Side-chain changes in a nanobody against a bacterial nitrogenase-associated protein

Target sequence: MEVIIYVKPECKNNKKQVEMLQSKNHSVTEKNIFEEEWTKEKLRPFFQNQPLEKWHNPYAPRVKSGEISPKNWDEDQVLAEMIQDNYLIRRPLLQAGDRQDCGFDSDLALELMASADVDEVLVCHQAGKVCD

Starting nanobody (VHH): QVQLQESGGGLVQAGGSLRLSCTYSGQISSIKLLGWFRQAPGKERETVATIITSSGRIQYADAVKGRFTISRDNAKDTVYLEMNSLKPEDTAVYYCASLIYIENDLFKWNWGQGTQVTVSS

Computed backbone of the complex, before any changes:
């Protein structure tokens, strides 16, 4: 399946996440989360299936330092702050077909990791898989 | 740490049935996905059936839909694979596996030793 994943370019954890998806024969397109032109409208679909406290990155520098405390923010404030400081966006952001989610512990990520055999699609030109 | 122990493999004639069992122990709360995988000689390991532990969502490979059933008994910390209407192409080593949360959004696959299933024609 084609998967778009928004990551921090030199993050070792994001790299392992990409490798895990590729090991399940997904076609992974990596995008740099810091180079995207984010808006609230573009961000919100990635979070709408998650409780608000899971929208932000708890390891963002301003959160770790105590400069900001996102737990008290409403949805609009969280999204506005993410646009101004992309470190606040919880990584990775995932898109597969019509589905969008955030975090590698999300249902979308787990379903992609659980993905049934893609090799049978290629073998099954006649045998009752996707070819049927 | 999570330990997996499979049982229930064997030799069966086509059209027959088998039930595989996998008991898991250790840090069970870290398990995010449980599943059965198989590897036939000369092929890559493939997914057979999975359960996401938080939602209970089940997925099956197309090749086994309607014939195999994955289930979980939380009281016994056991995941099962009921295999019915077995075909020679189901012959493989079957592995129980768990996807385990470690920290910082990292996961690790943890694998059982595998159990041989052989379906004769």
């Amino acid at each position: 399946m084609e998967v778009i994943i928004y990551v921090k370019p030199e993050c070792k954890n994001n790299k392992k996440q990409v490798e895990m998806l590729q090991s399940k024969n997904h076609s992974v397109t990596e995008k740099n989360i810091f180079e995207e032109e984010w808006t609230k409208e573009k961000l919100r679909p990635f979070f709408q299936n998650q409780p608000l406290e899971k929208w932000h990155n708890p390891y963002a520098p301003r959160v770790k330092s105590g400069e900001i405390s996102p737990k008290n923010w409403d949805e609009d404030q969280v999204l506005a702050e993410m646009i101004q400081d992309n470190y606040l966006i919880r990584r990775p952001l995932l898109q597969a077909g019509d589905r969008q989610d955030c975090g590698f512990d999300s249902d979308l990520a787990l379903e992609l990791m659980a993905s049934a055999d893609v090799d049978e699609v290629l073998v099954c030109h006649q045998a009752g898989k996707v070819c049927d | 740490q999570v330990q997996l122990q499979e049982s229930g493999g064997g030799l069966v004639q086509a059209g027959g049935s088998l039930r595989l069992s996998c008991t898991y122990s250790g840090q069970i709360s870290s398990i995010k996905l449980l599943g059965w995988f198989r590897q036939a000689p000369g092929k890559e390991r493939e997914t057979v059936a999975t359960i996401i532990t938080s939602s209970g969502r089940i997925q099956y490979a197309d090749a086994v839909k309607g014939r195999f059933t994955i289930s979980r008994d939380n009281a016994k910390d056991t995941v099962y694979l009921e295999m019915n209407s077995l075909k020679p192409e189901d012959t493989a080593v079957y592995y129980c596996a768990s996807l385990i949360y470690i920290e910082n959004d990292l996961f690790k696959w943890n694998w059982g030793q595998g159990t041989q299933v052989t379906v004769s024609s």

The site lay on the target's helices around Met20 and Leu110, with neighbouring loops that included Phe104 and the stretch from Ser115 to His125. All structures and binding changes described here were computed predictions, not experimental observations. Numbering ran sequentially along each chain, without an antibody scheme. Every change was made in the nanobody, and each mutant was compared with the reference, the best design up to that point.

Gln59Trp/Asn104Ile changed CDR2 and CDR3 of the starting design, which had no reliable pose and so no assignable contacts. The mutant performed about the same in silico and was not kept. It too lacked a dependable placement.

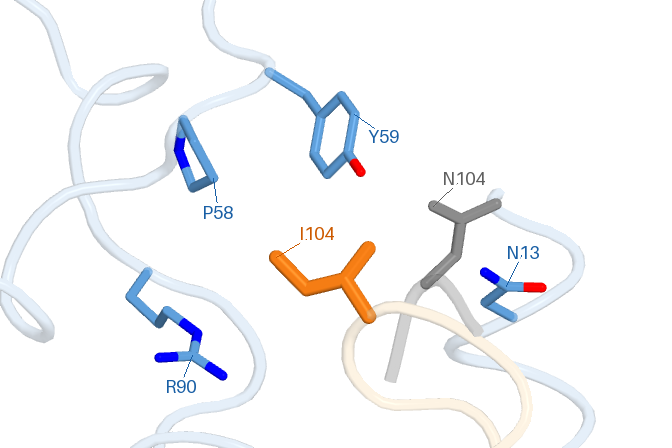
Asn104Ile near target Asn13, Pro58, Tyr59 and Arg90, with the old side chain gray, the new one orange and target residues blue. Only one of the repeated predictions is pictured each time, with dashes for its possible hydrogen bonds; a bond that most other predictions lack is treated as absent in the text.

Ser55Tyr/Phe107Glu altered the same loops, again with no known contacts to go on. The mutant underperformed in silico and was dropped. Its position remained uncertain, leaving no structural explanation.

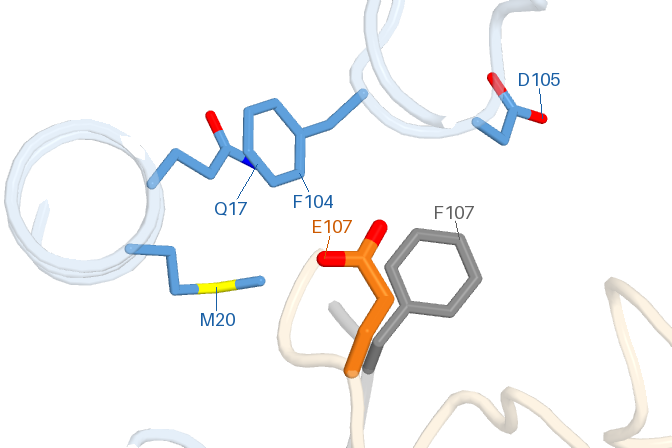
Phe107Glu with target Gln17, Met20, Phe104 and Asp105.

Lys32Arg/Phe107Tyr made conservative changes in CDR1 and CDR3 of the still unplaced nanobody. The modelled interface improved, and this mutant became the reference. A credible pose emerged, with Arg32 against target Leu110 and Tyr107 against target Met20, Phe104 and Leu110. Tyr107 also hydrogen-bonded to the Phe104 backbone. A ring with a polar tip plausibly suited this hydrophobic patch, though neither change was tested alone.

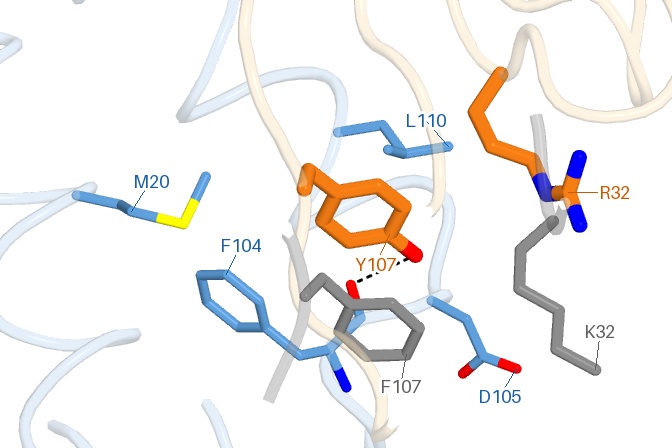
Phe107Tyr and Lys32Arg with target Met20, Phe104, Asp105 and Leu110.

Ser55Leu/Leu99Arg replaced a CDR2 serine that hydrogen-bonded to target Asp107 and a CDR3 leucine that rested on target Met113. The modelled interface deteriorated sharply, and the reference stayed. The mutant could not be placed reliably. Leucine could not supply the hydrogen bond, and arginine brought charge to a nonpolar contact, so either might have been responsible.

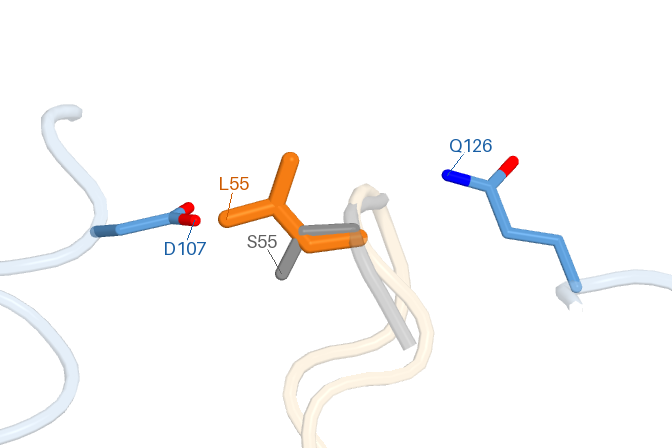
Ser55Leu with target Asp107 and Gln126.

Arg57Phe/Tyr107Lys exchanged the tyrosine on the hydrophobic patch and a CDR2 arginine that formed a salt bridge with target Glu111, touched Asp107 and Val121, and lay near the like-charged target Arg99. The pair was expected to reduce affinity greatly and was discarded. No clear pose survived, perhaps because the salt bridge and the aromatic packing were removed together.

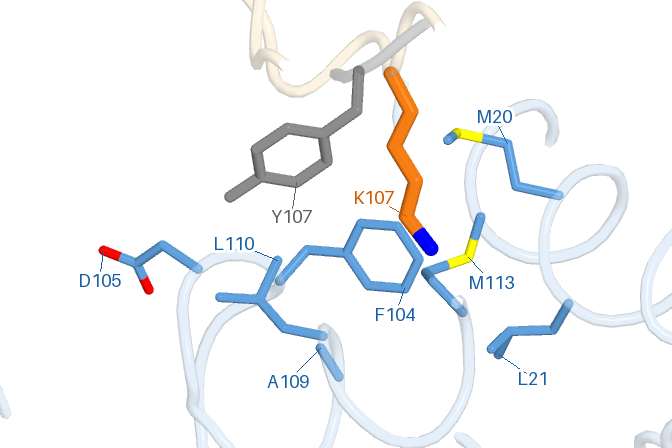
Tyr107Lys with target Met20, Phe104, Leu110 and Met113.

Ile52Val shortened a CDR2 side chain that lay against target Asp107, Leu110 and Glu111. It underperformed in silico and was not kept. Valine reached only Leu110, and the pose shifted. Although nanobody Gln59 gained a hydrogen bond to target Glu111, the missing methyl group probably left this helix less well covered.

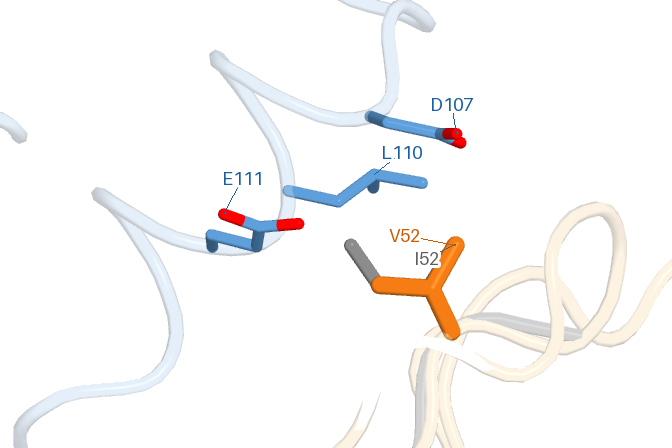
Ile52Val with target Asp107, Leu110 and Glu111.

Asn104Ile changed a CDR3 residue that only grazed target Asn13 and Gln17. The modelled interface deteriorated, so asparagine stayed. The pose became uncertain, which the loss of such light contacts did not readily explain.

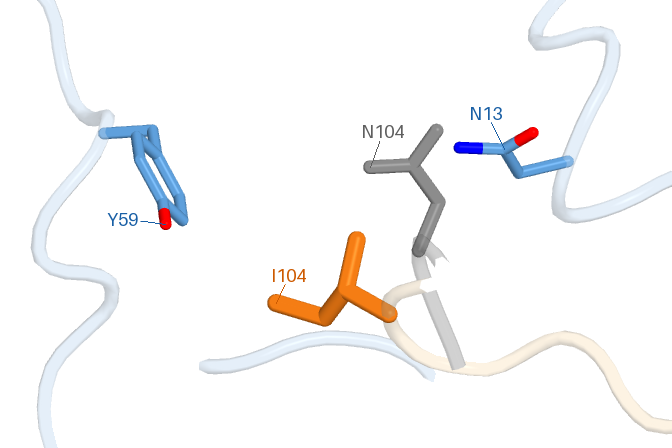
Asn104Ile with target Asn13 and Tyr59.

Asp105Gly/Lys108Glu changed two CDR3 residues. Nanobody Asp105 hydrogen-bonded through its backbone to target Gln17 but sat near the target's own Asp105, while Lys108 had no steady partner. The mutant was expected to enhance affinity and became the reference. Gly105 kept the backbone bond without the like-charge pairing, and Glu108 made no lasting contact. As the pose shifted, nanobody Trp109 met target Ala114 and nanobody Gln59 left target Val121. Relief of repulsion was a plausible cause, but the changes were not separated.

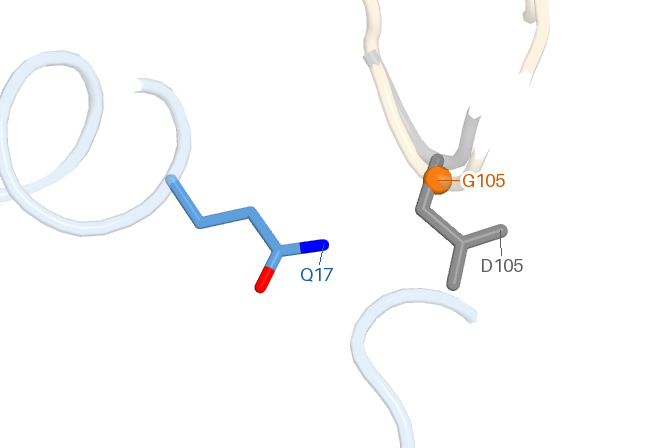
Asp105Gly with target Gln17.

Trp109Phe reduced the size of the CDR3 ring that touched target Ala114. This mutant outperformed the reference in silico and replaced it. Phenylalanine contacted target Met20 and Met113 as well as Ala114, while nanobody Ile58, Gln59 and Leu99 gained packing on target Val123, Val118 and Leu110, respectively. The smaller ring apparently fitted better between the helices and let the rest of the nanobody settle.

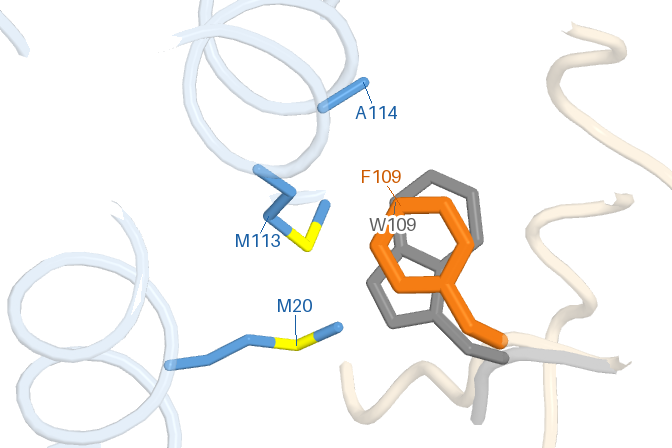
Trp109Phe with target Met20, Met113 and Ala114.

Gly56Ala/Ile58Val altered CDR2, where the glycine brushed target Val123 and His125 and the isoleucine leaned on both. Predicted affinity was essentially unchanged, and the reference stayed. Ala56 lightly touched target Val123 and Cys124, and Val58 retained Val123, suggesting some tolerance along this loop.

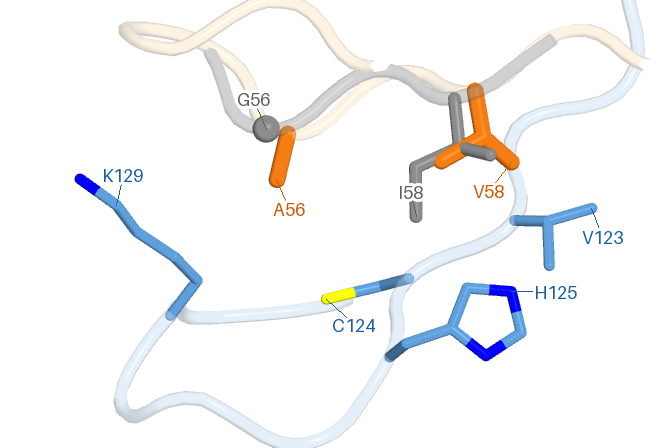
Ile58Val and Gly56Ala with target Val123, Cys124, His125 and Lys129.

Ile58Val alone trimmed the side chain resting on target Val123 and His125. The modelled interface held about level, and the change was not adopted. Valine merely skimmed target Leu122, so the isoleucine's packing seemed to contribute little.

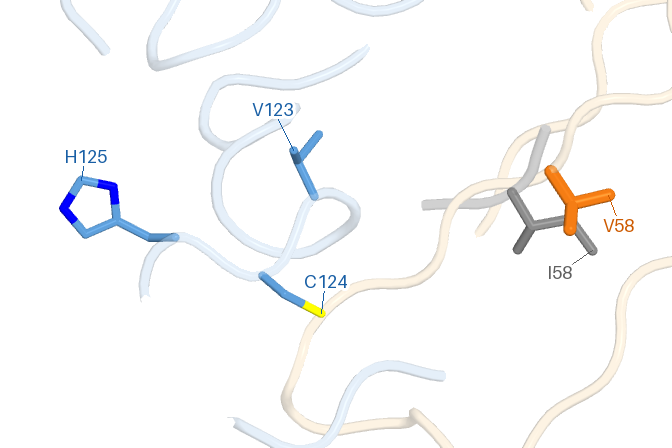
Ile58Val with target Val123, Cys124 and His125.

Asn104Tyr/Phe109Trp enlarged the residue grazing target Asn13 and Gln17 and the ring seated on target Met20, Met113 and Ala114. The mutant underperformed badly in silico and was dropped. Tyr104 still made only glancing contact, while Trp109 lay against target Lys24 instead. The pose moved: nanobody Thr47 and Thr50 gained contacts, but Leu33 left target Leu110, and Ile52 and Ser55 left target Asp107. This agreed with the earlier preference for phenylalanine, although Tyr104 might have shared the blame.

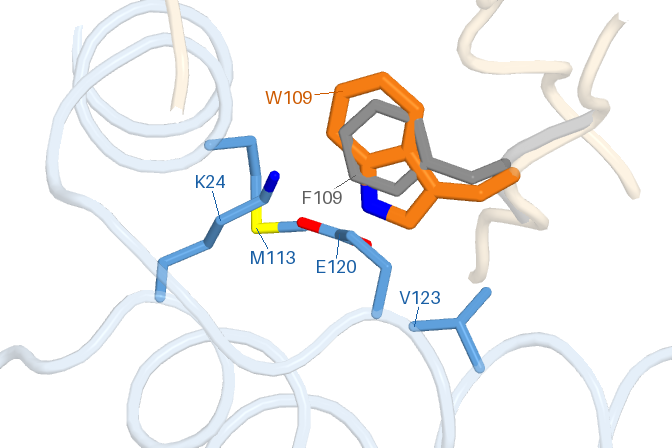
Phe109Trp with target Lys24, Met113, Glu120 and Val123.

Ile52Met/Gly105Ser replaced the isoleucine on target Asp107, Leu110 and Glu111 and the glycine whose backbone bonded to target Gln17. A large reduction in affinity was expected, and neither change was kept. Methionine retained the same partners, but Ser105 lost the bond and only brushed target Gln17 and Phe104. Nanobody Tyr107 and Phe109 both left target Met20, and Ile58 left target Val123. Serine might have disturbed CDR3, though an effect of methionine could not be excluded.

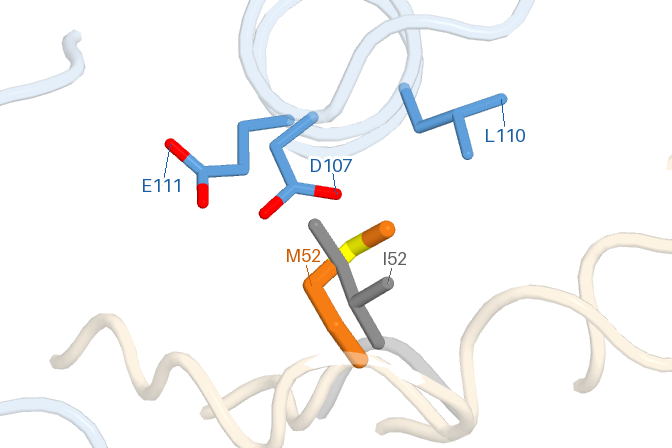
Ile52Met with target Asp107, Leu110 and Glu111.

Ile51Val/Leu106Trp changed a CDR2 residue touching target His125 and a CDR3 leucine lying on target Asn13 and Lys16. The modelled interface deteriorated severely, leaving the reference in place. Val51 had no steady partner, and Trp106 met target Lys16 and Met20. Nanobody Arg32 gained a hydrogen bond to the target Asp105 backbone, but Leu99 lost target Met113, Gly105 lost its bond to target Gln17, and Phe109 lost target Met20. The bulky tryptophan possibly crowded its neighbours, though it was not tested alone.

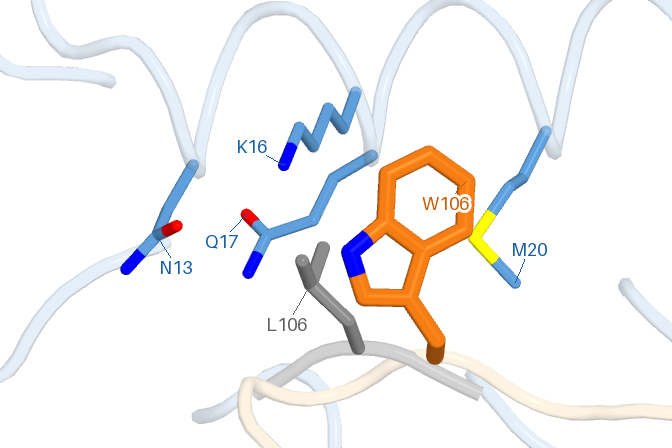
Leu106Trp with target Asn13, Lys16, Gln17 and Met20.

Asn104Ile was made in the current reference, where asparagine still skimmed target Asn13 and Gln17. It was expected to reduce affinity and was not retained. Isoleucine grazed only Asn13 and the pose shifted, separating nanobody Gly105, Leu106 and Ile58 from target Gln17, Lys16 and Val123, respectively. Asparagine perhaps mattered more for loop shape than for direct contact.

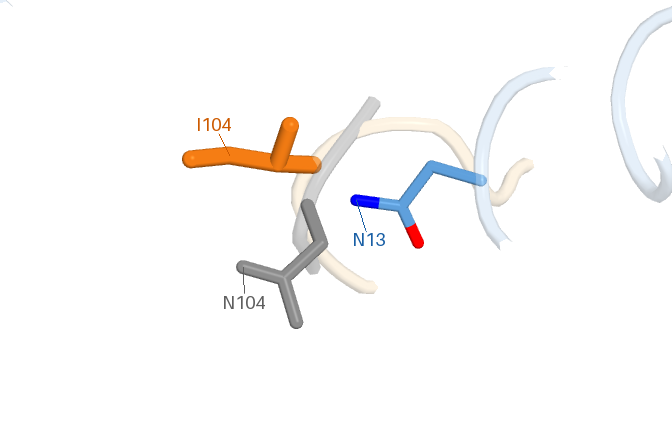
Asn104Ile with target Asn13.

Arg32Asn shortened and neutralised the CDR1 residue on target Leu110. The mutant performed comparably in silico, and arginine stayed. Asparagine still touched Leu110, so the charge seemed dispensable. Nanobody Gly56 and Ile58 gained backbone-to-backbone hydrogen bonds with target Cys124 and Leu122, while Ile58 lost its packing on Val123.

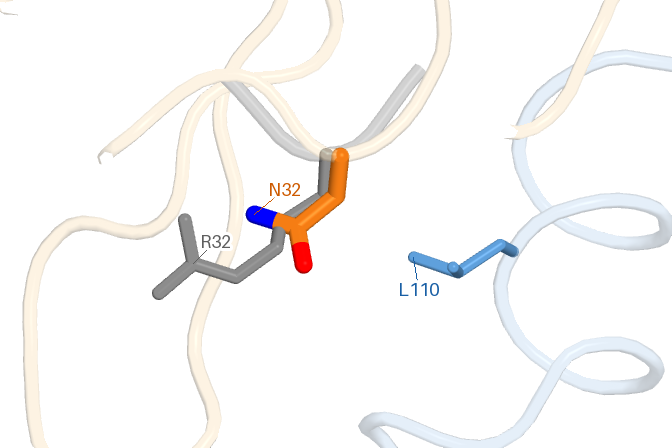
Arg32Asn with target Leu110.

The best design carried Lys32Arg/Asp105Gly/Phe107Tyr/Lys108Glu/Trp109Phe. It far outperformed the starting nanobody in silico, although its predicted interface was only moderately certain.

Final nanobody: QVQLQESGGGLVQAGGSLRLSCTYSGQISSIRLLGWFRQAPGKERETVATIITSSGRIQYADAVKGRFTISRDNAKDTVYLEMNSLKPEDTAVYYCASLIYIENGLYEFNWGQGTQVTVSS

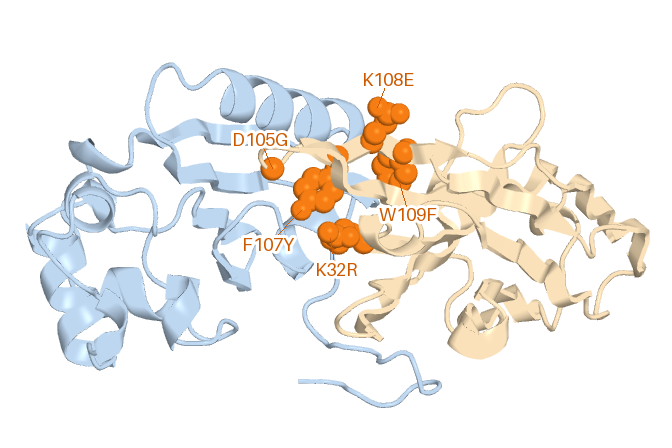
The whole final complex, with the target pale blue, the nanobody pale orange and the side chains that differ from the start as orange spheres.

Overall, the predictions favored covering the target's hydrophobic patch of Met20, Phe104, Leu110, Met113 and Ala114 with nanobody Tyr107, Phe109 and Leu99, supported by Leu33. The clearest single gain came from phenylalanine in place of tryptophan at 109. Around target Asp107 and Glu111, the favored design kept a full-length Ile52, the hydroxyl of Ser55 and the positive charge of Arg57. Along the target helix from Asn13 to Gln17, it used a polar Asn104, a backbone hydrogen bond from Gly105 and a moderately sized Leu106. Nanobody positions 32, 56 and 58 tolerated the alternatives tried.

On single-change evidence, the predictions argued against valine at 52, isoleucine at 104 and tryptophan at 109. Less firmly, since the evidence came from paired changes, they disfavored charge at 99 or 107, aspartate or serine at 105, extra bulk at 106, and loss of the polar groups at 55 and 57.